# Antibody mutations at the surface of YjaB

The binder, an antibody Fv, covers a mixed surface on the peptidyl-lysine N-acetyltransferase YjaB. This surface comprises a helical stretch with exposed hydrophobic and acidic side chains, neighboring strands rich in carboxylates, and a loop near the C-terminus.

Target sequence: MITFRTSTPADGERVVDIWRRSVDATHDFLTPQDRQAIEAEVVGFLPAAALDLALDASGRPQAFMLLDGSHMEALFVDPDARGAGVGRALVEEALRRHPDLTTDVNEQNAQAVGFYERMGFERTGRSDRDGQGRAYPLIHLRHRG

Starting design: VH: QVQLQQSGPGLVKPSGTLSLTCAVSGASLTFYATYSWVRQSPGRGLEWIGGIKHLTSADYSPSLKSRVTMSVDQPKNQFSLHLTSVTAADTAVYYCARRFFGNDYWGQGTLVTVSS VL: DIQLTQSPSSLSVSVGDRVTITCRASQALNNRVAWYQQKPGKAPKLLLYAAKFRMSGVPSRFSGSGSGTDFTLTISSLQPEDFATYYCQHRGSPQFFGGGTKVEIK

Predicted starting complex, target first:
């Protein structure tokens, strides 16, 4: 049973841990120094932020989402909770409060694009190429409602 | 601590190219941050020029899109702005900025004057 | 294009006053609105994001509200250090700033 609430500073250690564990499992940082610097910024922000949490049956946070209005800036799921539908449940809960929820996904991440499209998100645009002409834009997504 | 230091010429001739660079210290350029340029003039206030997400995904102000490019130089830990075909209307203070989650970090600002 | 109209363009106030600055959008926004404070010769400083959430270190006298097309920044009891120009921003794609509100201490 998945439940939801807004984070408080008391959740700070667990939220940072979800981020750390998610990044270590899915993101490839090139050096320990870069990872350490990014973590310092995360520790300085996430504990004080108002985050949407998904909780397991024991009440332990397993995923968090950062919203900027009706825009989802970030979604992180603890690797141990992957495959249990926690990320989907958190997005579905956010959609109840924000029927026109938006997000941005890298075009090359076909799995994430597919995930959001199956949930009813539609493509509304693409980012431009940078000054180097690199080809991998963000896809702007908005939920139909 | 993350700091942004701007560099580039403060005077540009009409029809020339405005070129500015923002050097980041205290963190490597990261996939998760947005690197942007904003300018400010007395007649227009703050104006967003554009930004780069995910190190490669650019988004430009519609009014400037035909004249602006932005890029990231990861080896130098810098990002830059190029604005072509400048006129006196492009005279402004230019700021670089880095947003990571909700945190904003801003450069010191560079006054660029377009004058013959 | 989205236009953000701030009101008033300037105001002259006394220490202790309640200050209200409005930001009106030409079309409905998704509450992806930020508020900035800028002092002369300095870069803008982010105060609030998502219309209402204060950044760490921002005094509690600053608050934000609103939805749709109308957004408000409130300073509940103005302090001398609050003399500045305030800007709203829509953080969409593309992004837009309001025209600014200059708050002068009377």

All structures and binding effects here are computed estimates that await experimental confirmation. Binder residues carry H: (heavy chain) or L: (light chain) and are numbered sequentially along each chain; unprefixed residues belong to the target. Each round mutates the template, meaning the best design so far, and is compared with it.

## Round 1: H:aspartate 59 to asparagine, L:serine 93 to histidine

Should H:Asn59 and L:His93 be adopted, the target is predicted to be held more tightly. In CDR-H2, the amide removes a negative charge beside Asp128. In CDR-L3, serine only grazes His140, whereas histidine packs against it and hydrogen-bonds to Asp104, although H:Lys53 loses its salt bridge to that aspartate. Either mutation could account for the gain, and both enter the template.

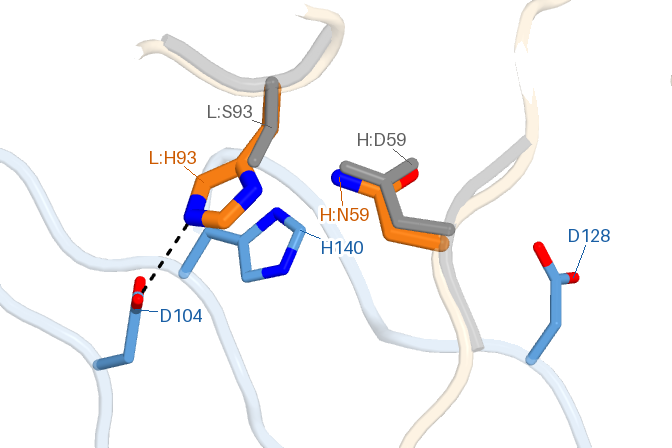
L:Ser93 to histidine and H:Asp59 to asparagine near Asp104, Asp128 and His140, with old side chains gray, new ones orange and target residues blue. Dashes in these pictures mark polar contacts in a single prediction; the description keeps to bonds found in a majority of the models.

## Round 2: H:phenylalanine 31 to glycine

Against the template, H:Gly31 is predicted to leave binding about the same. This CDR-H1 position gives up its contact with Tyr136, while H:Thr56 gains one. The phenyl ring appears dispensable, but the template stays as it is.

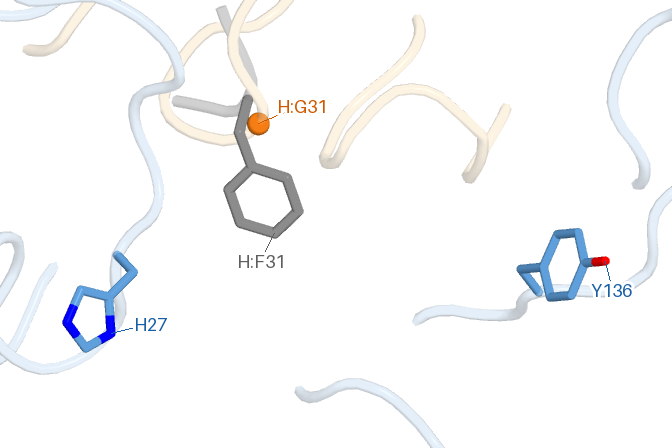
H:Phe31 to glycine, with His27 and Tyr136.

## Round 3: L:alanine 50 to leucine

For the interaction with the target, L:Leu50 is computed to be strongly unfavorable. The CDR-L2 alanine rests against Asp68 and hydrogen-bonds to it through the backbone, whereas leucine keeps no stable contact. A branched hydrocarbon probably fits poorly so close to the carboxylate.

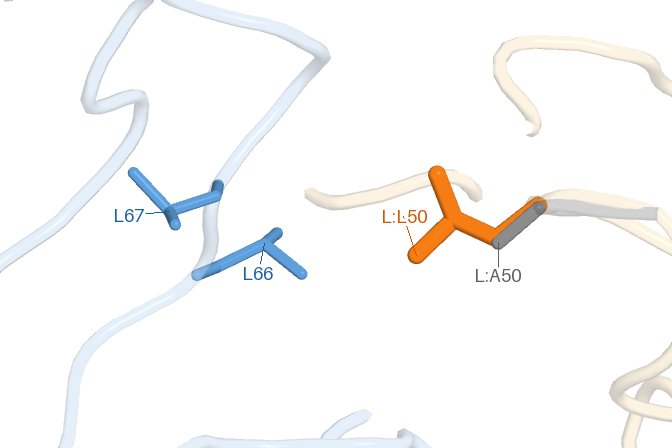
L:Ala50 to leucine near Leu66 and Leu67, with the old binder superposed on the new pose.

## Round 4: H:threonine 56 to glutamine, H:serine 57 to asparagine, L:histidine 93 to asparagine

These three amides likely make the binder looser than the template, according to the prediction. In CDR-H2, H:Gln56 loses threonine's hydrogen bond to the Tyr136 backbone, and H:Asn57 loses serine's to Ser127. L:Asn93 hydrogen-bonds to both Asp104 and His140 but no longer packs against the former. The cost cannot be assigned to any one mutation.

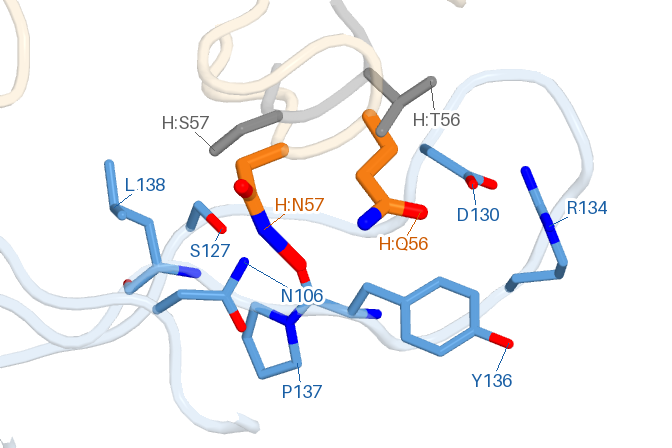
H:Ser57 to asparagine and H:Thr56 to glutamine, with Ser127, Asp130, Arg134, Tyr136 and Leu138.

## Round 5: H:phenylalanine 31 to aspartate, H:threonine 56 to isoleucine, L:arginine 32 to histidine

Should this trio be adopted, the modelled hold on the target is far weaker. H:Asp31 lies against the nonpolar Ile38, and H:Ile56 has no hydroxyl to offer the Tyr136 backbone. In CDR-L1, L:His32 makes only hydrogen bonds where arginine forms salt bridges to Asp68 and Glu73. Losing the positive charge at this acidic pair is a plausible cause, though it is not tested alone.

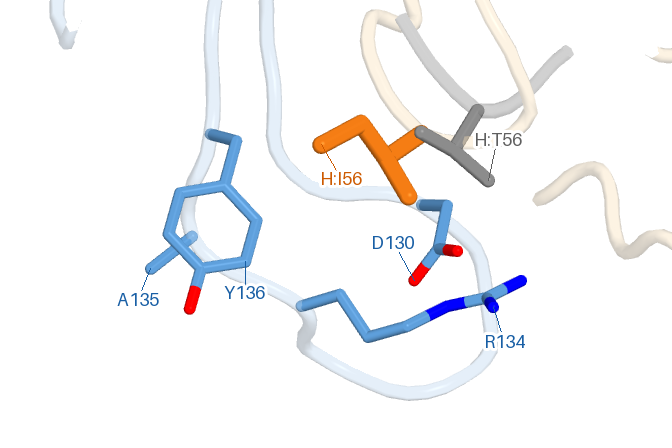
H:Thr56 to isoleucine, with Asp130, Arg134, Ala135 and Tyr136.

## Round 6: L:alanine 50 to arginine

Against the template, L:Arg50 is predicted to give a poorer binder. It keeps the backbone hydrogen bond to Asp68 and adds packing against Leu67 and Gly69, but brings its charge close to Arg97. Repulsion or crowding may outweigh the added contact. The penalty is smaller than leucine's, so size alone does not explain this position.

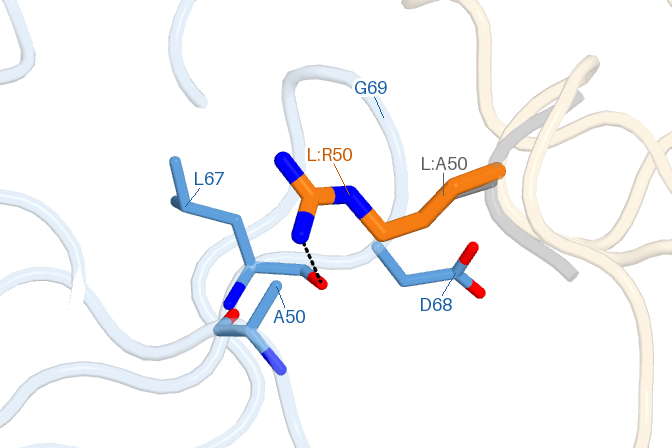
L:Ala50 to arginine, with the target's Ala50, Leu67, Asp68 and Gly69.

## Round 7: H:isoleucine 52 to leucine, H:arginine 98 to phenylalanine, L:asparagine 30 to arginine

The computed net effect of these mutations on binding is negligible. In CDR-L1, L:Arg30 preserves the backbone pairing with Ser70 and adds a salt bridge to Asp100 and a hydrogen bond to Thr102. In CDR-H3, H:Phe98 forfeits the salt bridge to Glu41, while position H:52 in CDR-H2 has little contact either way. Gain and loss may cancel, and none of the three is kept.

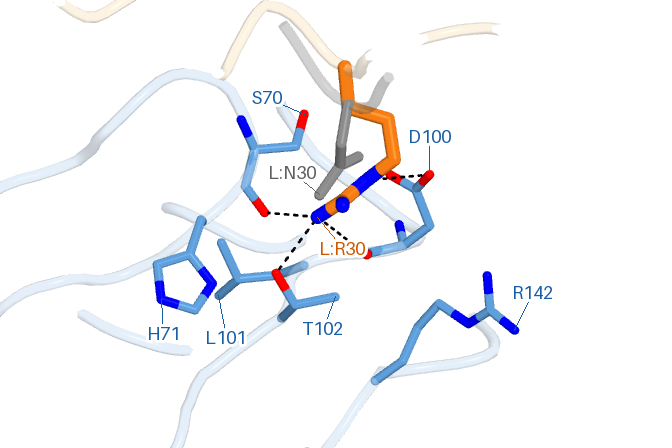
L:Asn30 to arginine, with Ser70, Asp100 and Thr102.

## Round 8: H:serine 57 to aspartate, H:arginine 98 to histidine

H:Asp57 with H:His98 likely makes the binder much looser than the template in the model. Aspartate loses serine's hydrogen bonds to Ser127 and the Tyr136 backbone, and histidine reduces the Glu41 salt bridge to a hydrogen bond. Both make the binder more negative against an acidic surface, which may contribute.

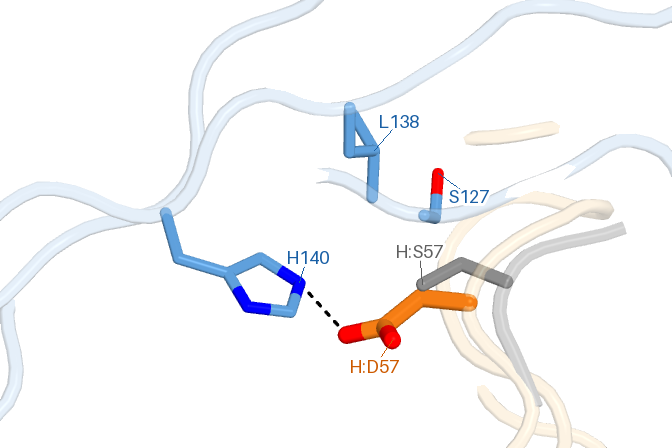
H:Ser57 to aspartate near Ser127, Leu138 and His140, with the old binder superposed on the new pose.

## Round 9: H:glycine 102 to valine

Should H:Val102 be adopted, a tighter hold on the target is expected. Glycine at this CDR-H3 position scarcely reaches Phe45, whereas valine packs against both Phe45 and Asp68. The adjacent H:Phe101 also exchanges contact with Val42 for Leu66. A compact nonpolar side chain seems to fill spare room at the edge of the hydrophobic patch, and it joins the template.

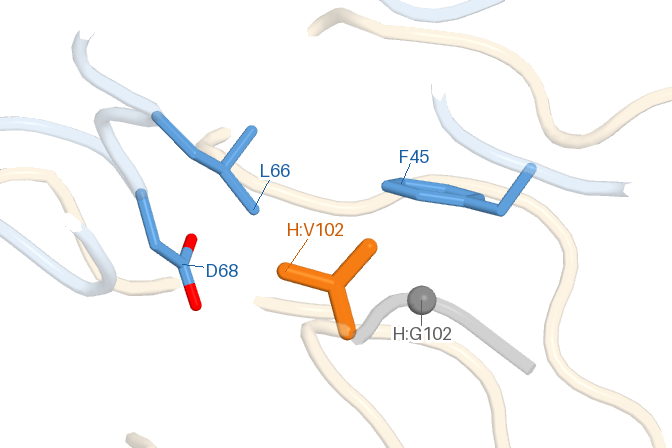
H:Gly102 to valine, with Phe45, Leu66 and Asp68.

## Round 10: H:threonine 30 to phenylalanine, L:arginine 32 to lysine

Against the template, this pair is predicted to leave binding essentially unchanged. In CDR-H1, H:Phe30 keeps the contact with Ile38 and extends to Leu30. L:Lys32 retains the salt bridge to Glu73 but loses the one to Asp68 and the hydrogen bond to His71. Keeping a positive charge may suffice here, or the added ring may mask a loss. Neither is carried forward.

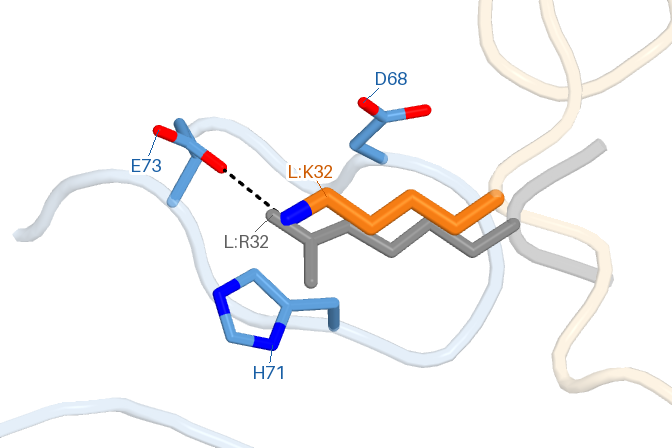
L:Arg32 to lysine, with Asp68, His71 and Glu73.

## Round 11: H:threonine 30 to asparagine, H:leucine 55 to asparagine, H:threonine 56 to glycine

For the interaction with the target, this combination is computed to be favorable. The mutated residues' own contacts do not explain why: H:Asn30 still lies against Ile38, H:Asn55 remains peripheral, and H:Gly56 gives up threonine's contacts. However, H:Tyr32 in CDR-H1 now hydrogen-bonds to Trp19 and packs against Trp19 and Phe76. The benefit may therefore be indirect, with the loops settling to seat this tyrosine better. All three enter the template.

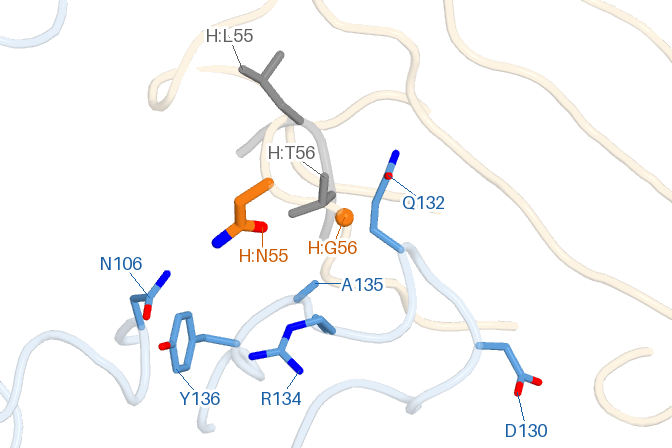
H:Thr56 to glycine and H:Leu55 to asparagine, with Asn106, Asp130, Arg134 and Tyr136.

## Round 12: H:tyrosine 32 to arginine, L:alanine 50 to glutamine

H:Arg32 with L:Gln50 likely makes a far looser binder than the template, as modelled. Arginine abandons the tyrosine's contacts with Trp19, Ile38 and Phe76 and instead hydrogen-bonds to the Glu73 backbone. A charged chain is probably a poor substitute for a ring among these nonpolar residues. Glutamine adds a hydrogen bond to the Leu67 backbone, but earlier results at L:50 suggest it may share the blame.

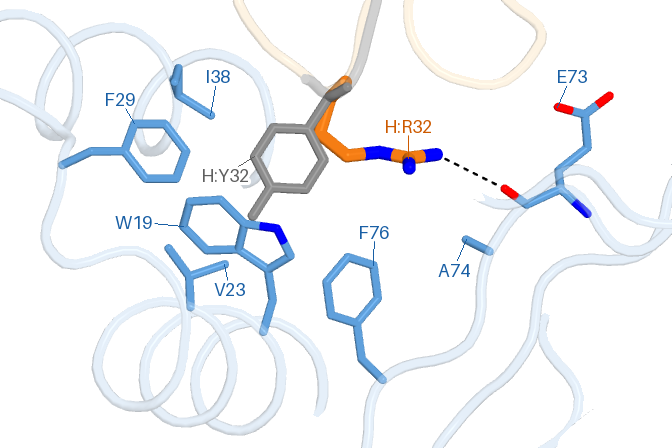
H:Tyr32 to arginine, with Trp19, Ile38, Glu73 and Phe76.

## Round 13: H:phenylalanine 100 to lysine, L:tyrosine 49 to arginine

Should these two mutations be adopted, the predicted hold on the target is far weaker. The variant cannot be placed reliably, so its contacts are unknown. In the template, H:Phe100 of CDR-H3 covers Ile38, Glu41 and Val42, while the framework residue L:Tyr49 lightly borders the target's Ala49, Ala50 and Leu66 to Asp68. Putting charges beside these largely nonpolar surfaces may disrupt the fit.

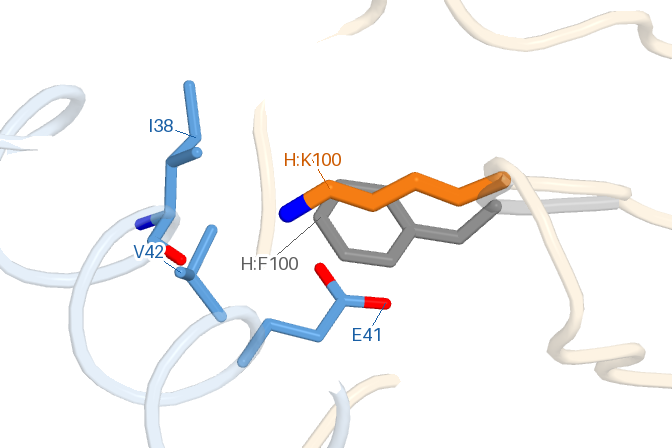
H:Phe100 to lysine near Ile38, Glu41 and Val42, with the variant superposed on the earlier design's pose.

## Round 14: H:alanine 58 to proline, L:alanine 50 to lysine, L:arginine 91 to histidine

Against the template, this set is predicted to give a much poorer binder. The pose shifts, and Asp128 loses its backbone pairing with H:58 in CDR-H2 and its contacts with H:Tyr60 and H:Lys65. Proline, which lacks an amide hydrogen, could be responsible. L:Lys50 also leaves Asp68 for Leu67 and the target's Ala50. L:His91 in CDR-L3 gains packing against Asp68, evidently without compensating.

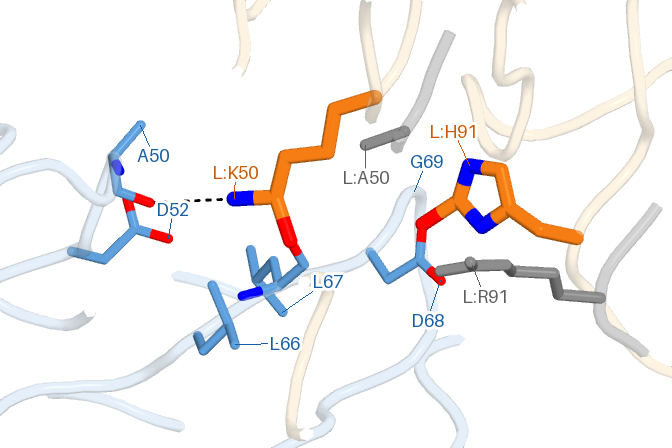
L:Ala50 to lysine and L:Arg91 to histidine, with the target's Ala50, Leu67 and Asp68.

## Round 15: H:arginine 98 to serine, H:phenylalanine 101 to tyrosine

The computed effect of H:Ser98 with H:Tyr101 on binding is unfavorable. Serine cannot replace the salt bridge to Glu41. Tyrosine keeps the packing against Phe45, Leu66 and Ala74 but loses Phe76, and its hydroxyl finds no hydrogen-bond partner on the target. Either change may underlie the decline.

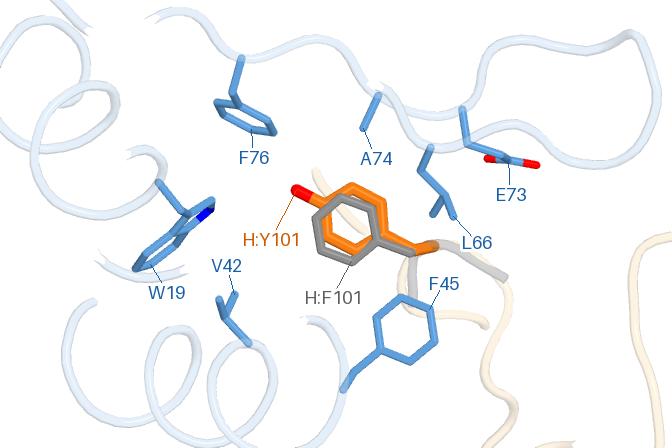
H:Phe101 to tyrosine, with Phe45, Leu66, Ala74 and Phe76.

## Round 16: H:serine 28 to lysine

H:Lys28 likely makes the binder neither tighter nor looser than the template, by prediction. The CDR-H1 serine hydrogen-bonds to Asp34, whereas lysine lies against it without forming a salt bridge. An opposite charge nearby is apparently not enough, and serine stays.

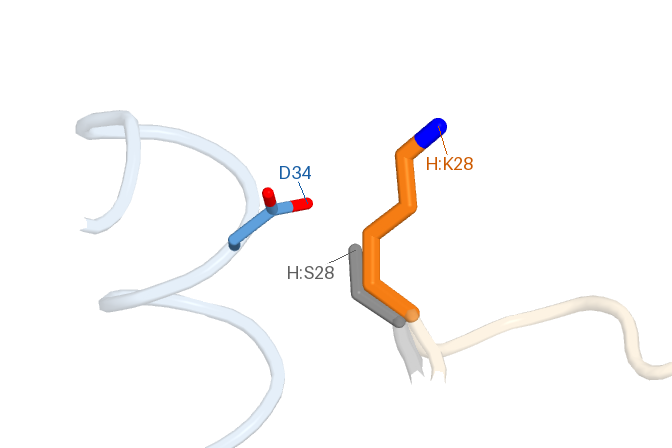
H:Ser28 to lysine, with Asp34.

## The resulting design

The best design is the template from round 11, carrying H:Asn30, H:Asn55, H:Gly56, H:Asn59, H:Val102 and L:His93. It is predicted to bind far better than the starting design, and its interface is modelled with confidence.

Final design: VH: QVQLQQSGPGLVKPSGTLSLTCAVSGASLNFYATYSWVRQSPGRGLEWIGGIKHNGSANYSPSLKSRVTMSVDQPKNQFSLHLTSVTAADTAVYYCARRFFVNDYWGQGTLVTVSS VL: DIQLTQSPSSLSVSVGDRVTITCRASQALNNRVAWYQQKPGKAPKLLLYAAKFRMSGVPSRFSGSGSGTDFTLTISSLQPEDFATYYCQHRGHPQFFGGGTKVEIK

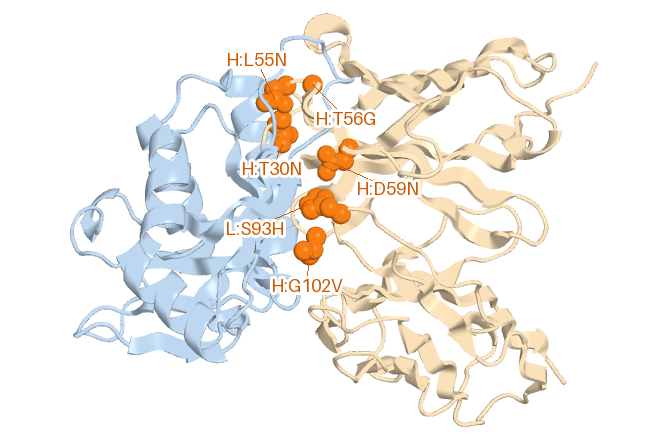
The whole final complex, with the target pale blue, the binder pale orange and side chains that differ from the start as orange spheres.

## What the target wants from a binder

The predictions favor a nonpolar center. H:Tyr32 meets Trp19, Ile38 and Phe76; H:Phe100 covers Ile38 and Val42; and H:Phe101 lies against Phe45, Leu66, Ala74 and Phe76. Beside these rings, a compact hydrophobe at H:102 gives the only gain traced to a single mutation.

Around this center, they favor cations and hydrogen-bond donors facing the carboxylates: H:Arg98 at Glu41, L:Arg32 at Asp68 and Glu73, H:Lys65 at Asp128, and L:His93 at Asp104. The best design also keeps serine at H:57, a neutral amide at H:59, and backbone pairing from H:58 to Asp128 and from L:30 to Ser70. H:28 and H:31 appear more tolerant.

The clearest thing to avoid is replacing L:Ala50, since every larger residue tried there accompanies weaker predicted binding. Charges in place of the central rings, aspartate at H:57, proline at H:58 and loss of the cation at L:32 also look unfavorable, although each is seen only in combination with other mutations.